Designing a minibinder against human Hikeshi

The target is human Hikeshi, the protein that carries Hsp70 chaperones into the nucleus during heat stress. The site spans several strands and their neighboring loops, with a mix of nonpolar and acidic side chains.

Target sequence: MFGCLVAGRLVQTAAQQVAEDKFVFDLPDYESINHVVVFMLGTIPFPEGMGGSVYFSYPDSNGMPVWQLLGFVTNGKPSAIFKISGLKSGEGSQHPFGAMNIVRTPSVAQIGISVELLDSMAQQTPVGNAAVSSVDSFTQFTQKMLDNFYNFASSFAVSQAQMTPSPSEMFIPANVVLKWYENFQRRLAQNPLFW

Starting binder, a helical protein of 119 residues: TPYAKAMLLRWKAILYRKQGDLEKAIEKLEEALRLNPKDPYAYLSLGKIYKRKGELEKAKEAFERAIEINPDSPLAWYRLARLYEEEGDTEEALKELEEAYELAPENEEIKKELERLEK

Here is the predicted structure of the unmutated complex.
């Protein structure tokens, strides 16, 4: 459904569903994170008229969760990069997670995604400095790298019916990640701006 | 897949509920449950809709089905507790609320409701 990427870490694609319309990713060691990429996996689009509000939660000096609206993902903008390095002392935002956000480890930061009406999202204001321009060269490189990896790996997917008794699952041969890495490095060395 | 289609139907039901078309929302949730009969989030949605319609017994049944499928969800226990409270059954409300507390002891809203009902 959704993915969450931090530079230098494995992509997370298994969000914890905490309500019928809310999903969470844990971000351990959040103090070392400067940017987070949130994206749709592309298998299930939002219904027309809906989108996702993206929140960041971190524990304040008292260990209490502080929630901040980072921005949005929609069918028209299915991925976004958010800067979180400057948010560790910011004010909380109005948020939909307060009642049932399932805060089990308040020392761990979280990304929360709430599925909402586009009209409701249009009335929300992200925290300042969280909405990073998607035209940032590093940001664009990261988004294109993710798209490149996903498209490459997906082209090697095999039907689970051919490999296991659970036919609804898909598998990727183990060497696909290495092939992608070698190809991406070669292209980057030939043209650092090929992305 | 049937699970992906069921999820889309459940999201369409959320859209209809937020638009105030509760009957279409129920229809989509029932269609989703035919594809995925053990979807706790479909039952959570049904419970919320029935509560809005004032059909408290159906709302209670829906939240109980969500608990049967996923007893580790503090949300289902919390919503059930609030229904018992609205019916004036404080004893049962406290029992369900204590289950939600055990699952999410750091949740401030659950703590506040526990303190309020125990006084």
């Amino acid at each position: 459904m959704f993915g969450c990427l931090v530079a230098g870490r494995l992509v997370q694609t298994a969000a914890q569903q905490v309500a019928e319309d809310k999903f969470v990713f844990d971000l351990p060691d959040y103090e070392s994170i400067n940017h987070v990429v949130v994206f749709m996996l592309g298998t299930i689009p939002f219904p027309e008229g809906m989108g996702g509000s993206v929140y960041f939660s971190y524990p304040d000096s008292n260990g209490m969760p502080v929630w901040q609206l980072l921005g949005f993902v929609t069918n028209g903008k299915p991925s976004a990069i958010f800067k979180i390095s400057g948010l560790k002392s910011g004010e909380g935002s109005q948020h939909p997670f307060g009642a049932m956000n399932i805060v089990r480890t308040p020392s761990v930061a979280q990304i929360g995604i709430s599925v909402e009406l586009l009209d409701s999202m249009a009335q929300q204001t992200p925290v300042g400095n969280a909405a990073v321009s998607s035209v940032d060269s590093f940001t664009q490189f990261t988004q294109k790298m993710l798209d490149n990896f996903y498209n490459f790996a997906s082209s090697f997917a095999v039907s689970q019916a051919q490999m296991t008794p659970s036919p609804s699952e898909m598998f990727i041969p183990a060497n696909v990640v290495l092939k992608w890495y070698e190809n991406f490095q070669r292209r980057l060395a030939q043209n650092p701006l090929f992305w | 897949t049937p699970y992906a289609k069921a999820m889309l139907l459940r999201w369409k039901a959320i859209l209809y509920r937020k638009q105030g078309d509760l009957e279409k929302a129920i229809e989509k949730l029932e269609e989703a449950l035919r594809l995925n009969p053990k979807d706790p989030y479909a039952y959570l949605s049904l419970g919320k809709i029935y509560k809005r319609k004032g059909e408290l017994e159906k709302a209670k049944e829906a939240f109980e089905r969500a608990i049967e499928i996923n007893p580790d969800s503090p949300l289902a226990w919390y919503r059930l507790a609030r229904l018992y409270e609205e019916e004036g059954d404080t004893e049962e409300a406290l029992k369900e609320l204590e289950e939600a507390y055990e699952l999410a002891p750091e949740n401030e809203e659950i703590k506040k409701e526990l303190e309020r009902l125990e006084k």

Binder helix 1 lies against target Met1, Phe23, Met50 and the loop from Ile44 to Pro47. Helices 3 and 5 meet the target around Glu20, while helices 5 and 7 reach its loop around Ala99. All structures and effects on binding here are computed, not measured. Each variant is compared with the baseline, the best design so far.

1. Q: Is binding gained or reduced with Arg79Met + Leu97Tyr + Ala104Asp? Binder Arg79, on helix 5, forms a salt bridge with target Glu20, while the other two have no lasting contact. A: Reduced, the prediction says, and the starting design remains the baseline. The variant cannot be placed reliably on the target, so its contacts are unknown. Losing the charge pair is a plausible cause, though the three swaps cannot be separated.

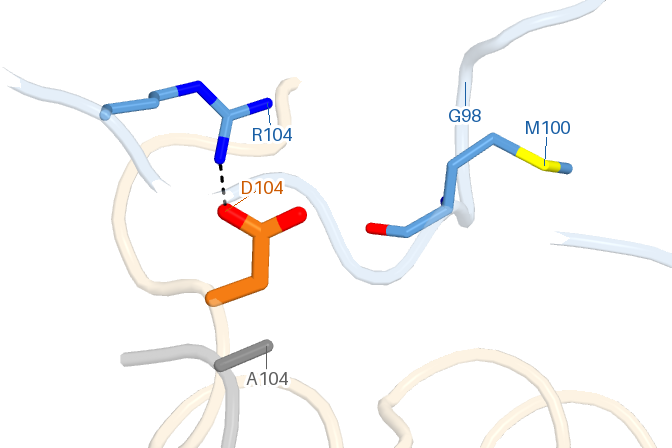
Ala104Asp, with the old side chain in gray, the new one in orange, and target Gly98, Met100 and Arg104 in blue. Dashes in these pictures mark polar contacts in a single prediction; the discussion ignores those that don't recur across predictions.

2. Q: What does Lys12Arg + Gln19Arg do to the strength of the complex? On binder helix 1, Lys12 rests against target Pro47 and Gln19 has no regular partner. A: Nothing notable is predicted, so the baseline stays. Arg12 keeps the proline contact, and Arg19 only grazes target Glu48, Gly49 and Leu117. A conservative swap and a glancing contact probably add too little to matter.

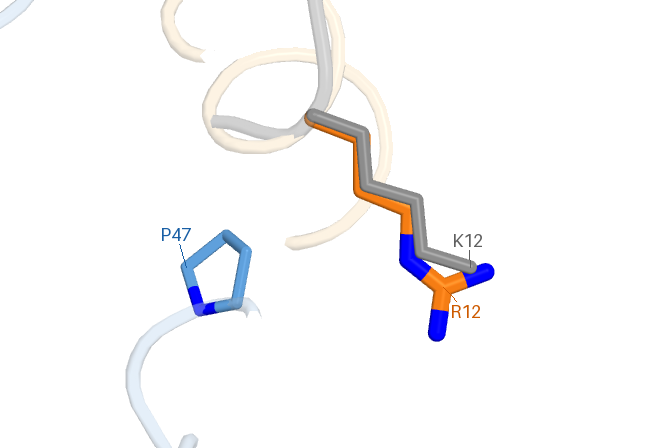
Lys12Arg beside target Pro47.

3. Q: Does Ala4Val + Lys5Arg + Leu8Met + Lys12Arg + Gln19Arg make a better or a worse binder? Along binder helix 1, Ala4 meets target Ile44, Leu8 brushes target Pro45 and Lys12 meets target Pro47, while Lys5 and Gln19 are unengaged. A: A better binder, as modelled, and all five swaps enter the baseline. Val4 sits against target Ile44, which Met8 also touches lightly, and the arginines make faint contact at most. Since the swaps at 12 and 19 are neutral as a pair, the gain probably involves the other three, perhaps through better nonpolar cover of Ile44.

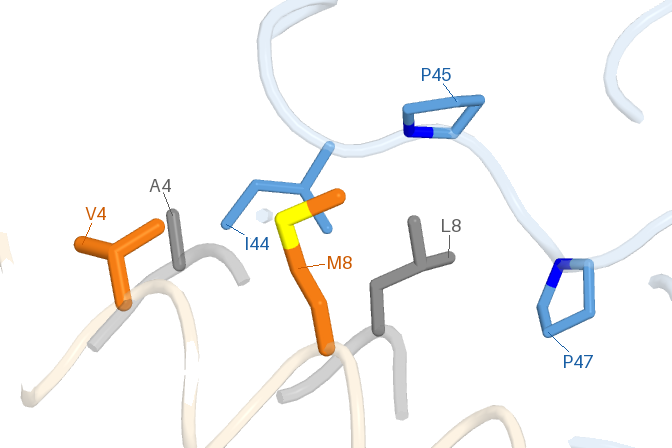
Ala4Val and Leu8Met with target Ile44, Pro45 and Pro47.

4. Q: Should we prioritize Glu106Leu when choosing binders to make? This binder loop glutamate just reaches target Met64 and Val103. A: There is no particular reason to; predicted binding is about unchanged, and the swap is left out. Leucine settles against both nonpolar residues, but binder Leu75 loses target Met100, and binder Glu109 loses a hydrogen bond to the backbone of target Ala99. Gains and losses may cancel.

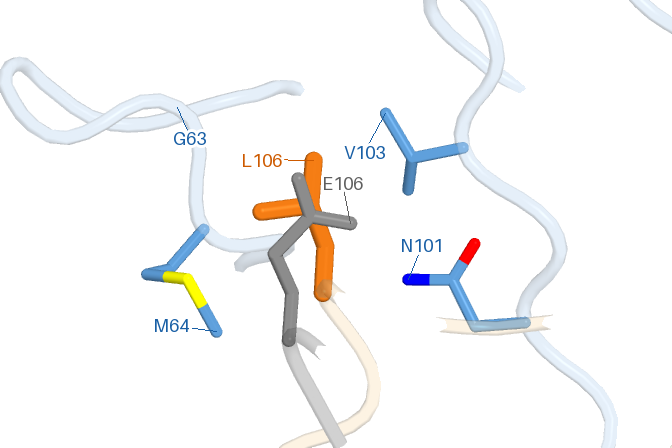
Glu106Leu with target Gly63, Met64, Asn101 and Val103.

5. Q: What happens to binding in the Arg10Met + Ser45Asn variant? Binder Arg10, on helix 1, skims target Gln17 and Glu20, and binder Ser45, on helix 3, skims the same glutamate. A: It is predicted to go up, and both swaps are kept. The new side chains still touch target Glu20 only lightly, but binder Arg17 gains a salt bridge to it. Binder Met7 and Tyr41 also pick up target Phe23 and Val18, respectively. The benefit may therefore come from better seating of the neighbors, and neither swap can claim it alone.

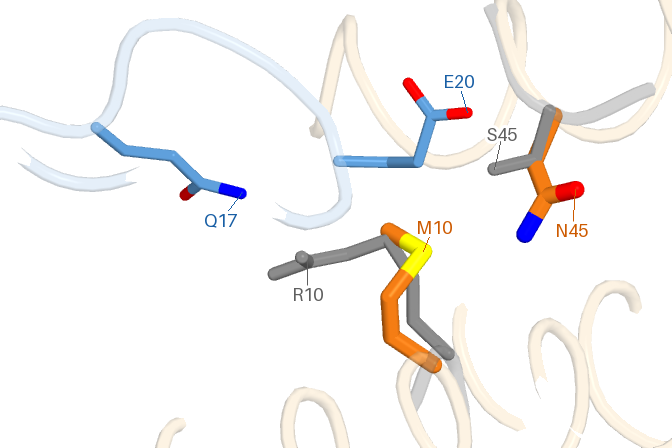
Arg10Met and Ser45Asn with target Gln17 and Glu20.

6. Q: Is binding impaired by Asp21Arg + Glu31Lys? Neither binder residue, one in a loop and one on helix 2, holds on to the target. A: No, it is predicted to be preserved, and the baseline is unchanged. The new side chains also stay clear of the target, which is probably why reversing their charges matters little.

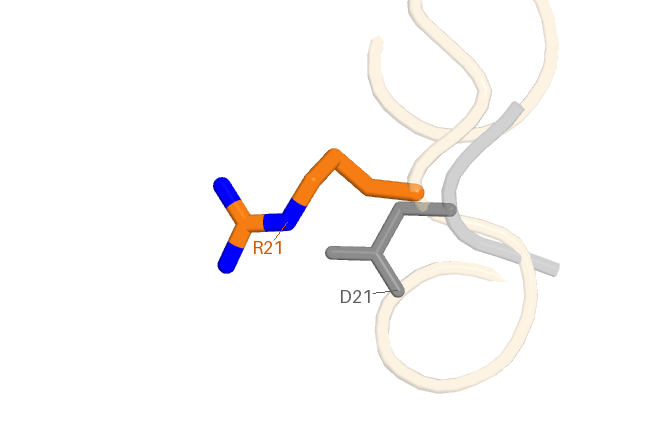
Binder swap Asp21Arg, with no target residue near enough to draw.

7. Q: Is binding gained or reduced with Ala6Val + Met10Leu? On binder helix 1, Ala6 has no partner and Met10 grazes target Glu20. A: Reduced in the prediction, so both swaps are dropped. Neither new residue keeps contact with the target, although the binder gains contacts elsewhere, at target Ala99 and Asn101. The contacts do not readily explain the loss; valine's poorer fit to a helix is one possibility.

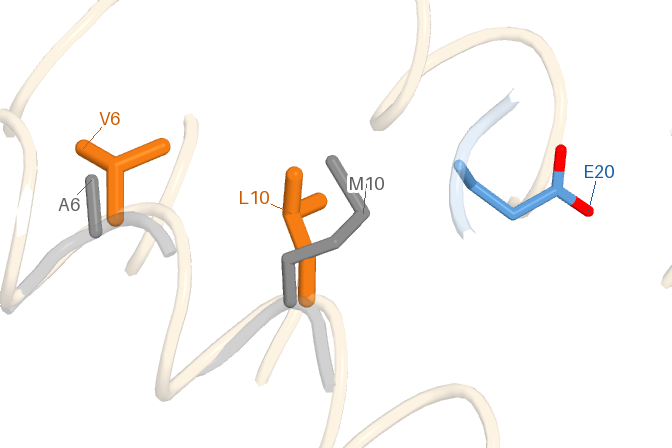
Met10Leu and Ala6Val with target Glu20.

8. Q: What does Tyr3Arg + Glu55Lys do to the strength of the complex? Binder Tyr3, early in helix 1, brushes target Met1, and binder Glu55 lies in a loop off the interface. A: It slightly strengthens the modelled complex, and the pair joins the baseline. Neither new residue has a lasting target contact, but binder Asn45 now rests against target Glu20. The small gain may be indirect, or may reflect a more positive binder facing acidic target residues.

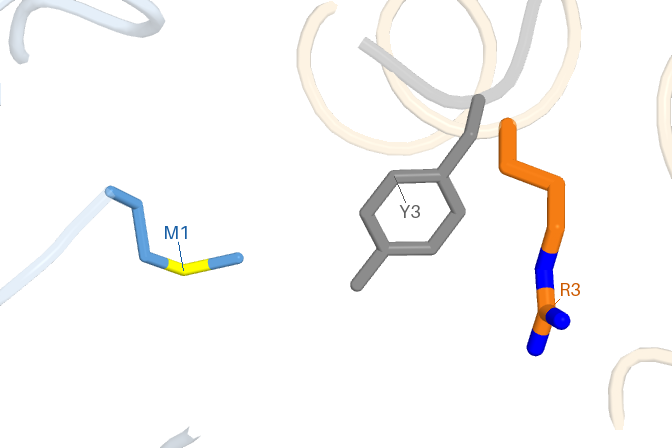
Tyr3Arg with target Met1.

9. Q: Would you judge Arg3Tyr + Leu44Met + Ser73Asp to give a better or a worse binder? Of these binder residues, only Leu44 on helix 3 reaches the target, with a light touch on Glu20. A: A worse binder is predicted, and the baseline holds. None of the new side chains engages the target. Despite gains elsewhere, binder Asn45 slips off target Glu20 and binder Leu75 off target Ala19. Looser seating there could be responsible, but no single swap is isolated.

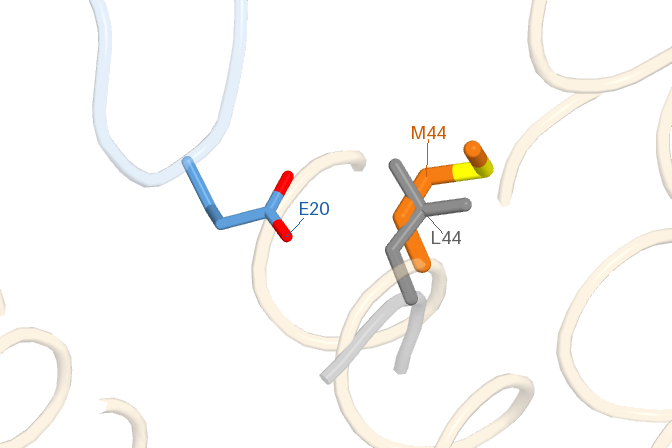
Leu44Met with target Glu20.

10. Q: Should Asp21Arg + Ser73Asp be a priority for making? Both are binder loop positions without a steady target partner. A: No, deprioritize it; computed binding falls, and neither swap is kept. Arg21 stays clear and Asp73 grazes target Asn101. As in variant 9, binder Trp11, Asn45 and Leu75 lose their packing against target Pro45, Glu20 and Ala19, respectively. Ser73Asp is the likelier cause, since both variants share it and Asp21Arg is tolerated in variant 6.

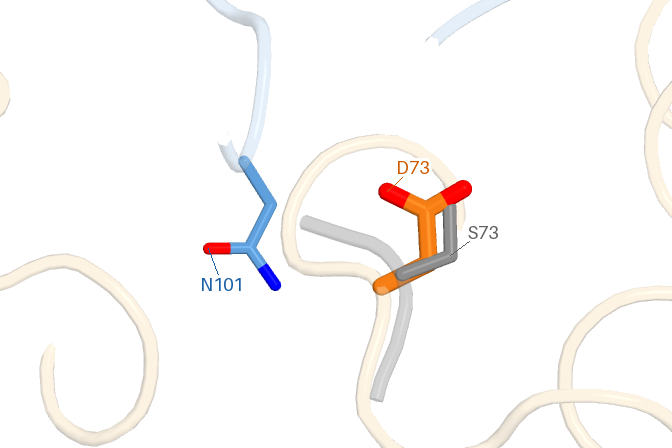
Ser73Asp with target Asn101.

11. Q: What happens to binding with Trp11Met + Leu15Trp + Lys111Ile? Binder Trp11 nestles among target Met1, Phe2, Phe23, Ile44 to Pro47, and Val115. Binder Leu15 leans on target Met50, and binder Lys111, on helix 7, skims target Met64. A: It is expected to stay put, and the baseline does too. Met11 retains only target Phe23, Pro47 and Val115, while Trp15 keeps target Met50 and hydrogen-bonds to the backbone of target Glu48. Ile111 remains marginal, and the binder's N-terminal end gains target Glu169 and Phe171. These additions may offset the loss of the large ring at position 11.

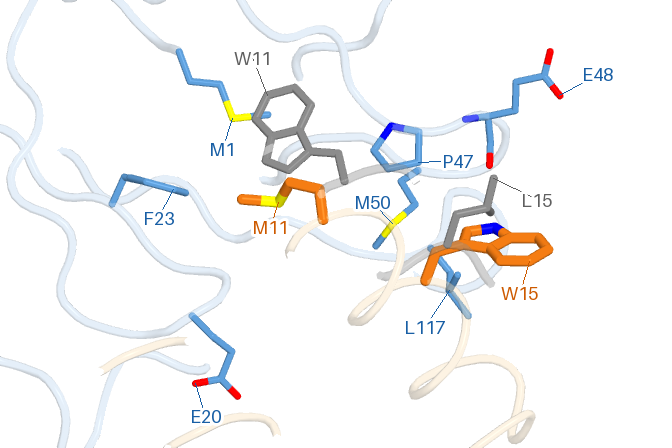
Trp11Met and Leu15Trp with target residues including Phe23, Pro47, Glu48 and Met50.

12. Q: Is binding impaired by Met7Leu + Leu15Phe? On helix 1, binder Met7 lies against target Met1 and Ile44, and binder Leu15 against target Met50. A: Yes, it is predicted to be impaired, and the pair is set aside. Both positions keep their partners and Phe15 adds target Leu117, but binder Trp11 loses target Val115 and binder Tyr41 loses target Val18. Bulk at position 15 is an incomplete explanation, since variant 11 tolerates tryptophan there. A ring may fit less well while Trp11 is present, or branched Leu7 may seat the helix differently.

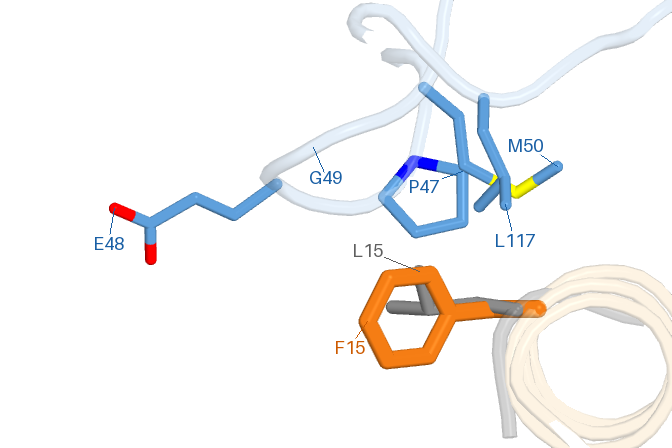
Leu15Phe with target Pro47, Glu48, Gly49, Met50 and Leu117.

13. Q: Is binding gained or reduced with Ile14Lys + Lys48Tyr + Lys111Val? Binder Ile14, on helix 1, contacts target Glu20 and Asp21. Binder Lys48, on helix 3, forms a salt bridge with that glutamate, and binder Lys111 brushes target Met64. A: Greatly reduced, by prediction, so the baseline stands. Lys14 forms salt bridges with target Asp21 and Glu116 but comes close to the like charge of target Lys22. Tyr48 and Val111 have no lasting contact, and the binder shifts, with its Met7 and Trp11 leaving target Ile44. The new charge pairs apparently cannot repay the lost Glu20 bridge and disturbed nonpolar packing.

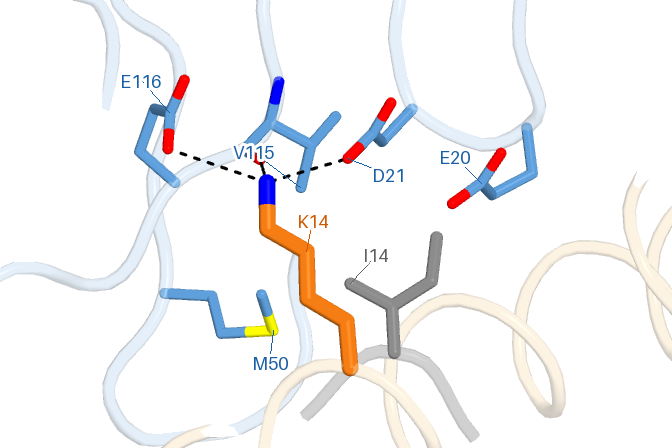
Ile14Lys with target Glu20, Asp21, Met50, Val115 and Glu116.

14. Q: What does Lys53Leu + Lys55Asp + Glu87Met + Glu96Ala do to the strength of the complex? These binder residues, on helix 3, the following loop, helix 5 and helix 6, have no steady target contact. A: It strengthens it slightly in the prediction, and all four are carried forward. The new residues are just as unengaged, so contacts do not explain the gain. Position 55 is acidic again, which suggests that its positive charge in variant 8 is not essential.

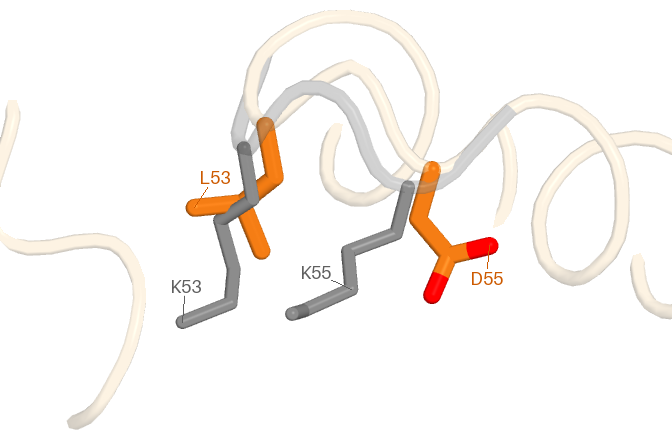
Lys53Leu and Lys55Asp, with no target residue near enough to draw.

The best design overall is variant 14, which builds on variants 3, 5 and 8. It is predicted to bind far better than the starting design, though its modelled interface is only moderately certain.

Final sequence: TPRVRAMMLMWRAILYRKRGDLEKAIEKLEEALRLNPKDPYAYLNLGKIYKRLGDLEKAKEAFERAIEINPDSPLAWYRLARLYEEMGDTEEALKALEEAYELAPENEEIKKELERLEK

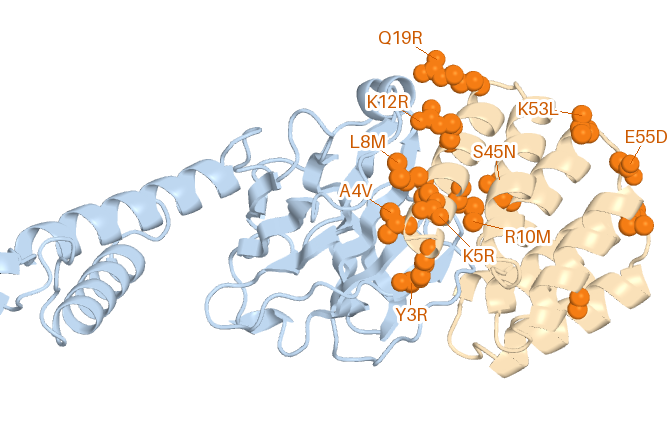
The whole final complex, with the target pale blue, the binder pale orange and side chains that differ from the start as orange spheres.

So what does Hikeshi want from a binder? The predictions favor a nonpolar face on binder helix 1: Val4 and Met7 against target Ile44, Trp11 in the patch around target Phe23 and Pro47, Ile14 beside target Glu20 and Asp21, and Leu15 on target Met50. Methionine at binder position 11 is tolerated in a variant that also has tryptophan at 15.

They also favor positive side chains around target Glu20, supplied by binder Arg17, Lys48 and Arg79, with neutral Met10 and Asn45 nearby. Binder Tyr41 lies along target Gln17 to Glu20 and hydrogen-bonds to the backbone. Around target Ala99, binder Leu75, Tyr78 and Ile110 supply nonpolar packing, and Glu109 another hydrogen bond to the backbone.

The predictions disfavor variants that remove the charge at binder position 48 or 79, put lysine at 14 or aspartate at 73, or carry Ala6Val + Met10Leu or Met7Leu + Leu15Phe. Each of these warnings rests on swaps made in combination. Added contacts alone do not ensure better predicted binding, so aim to preserve the nonpolar packing and the Glu20 salt bridges together.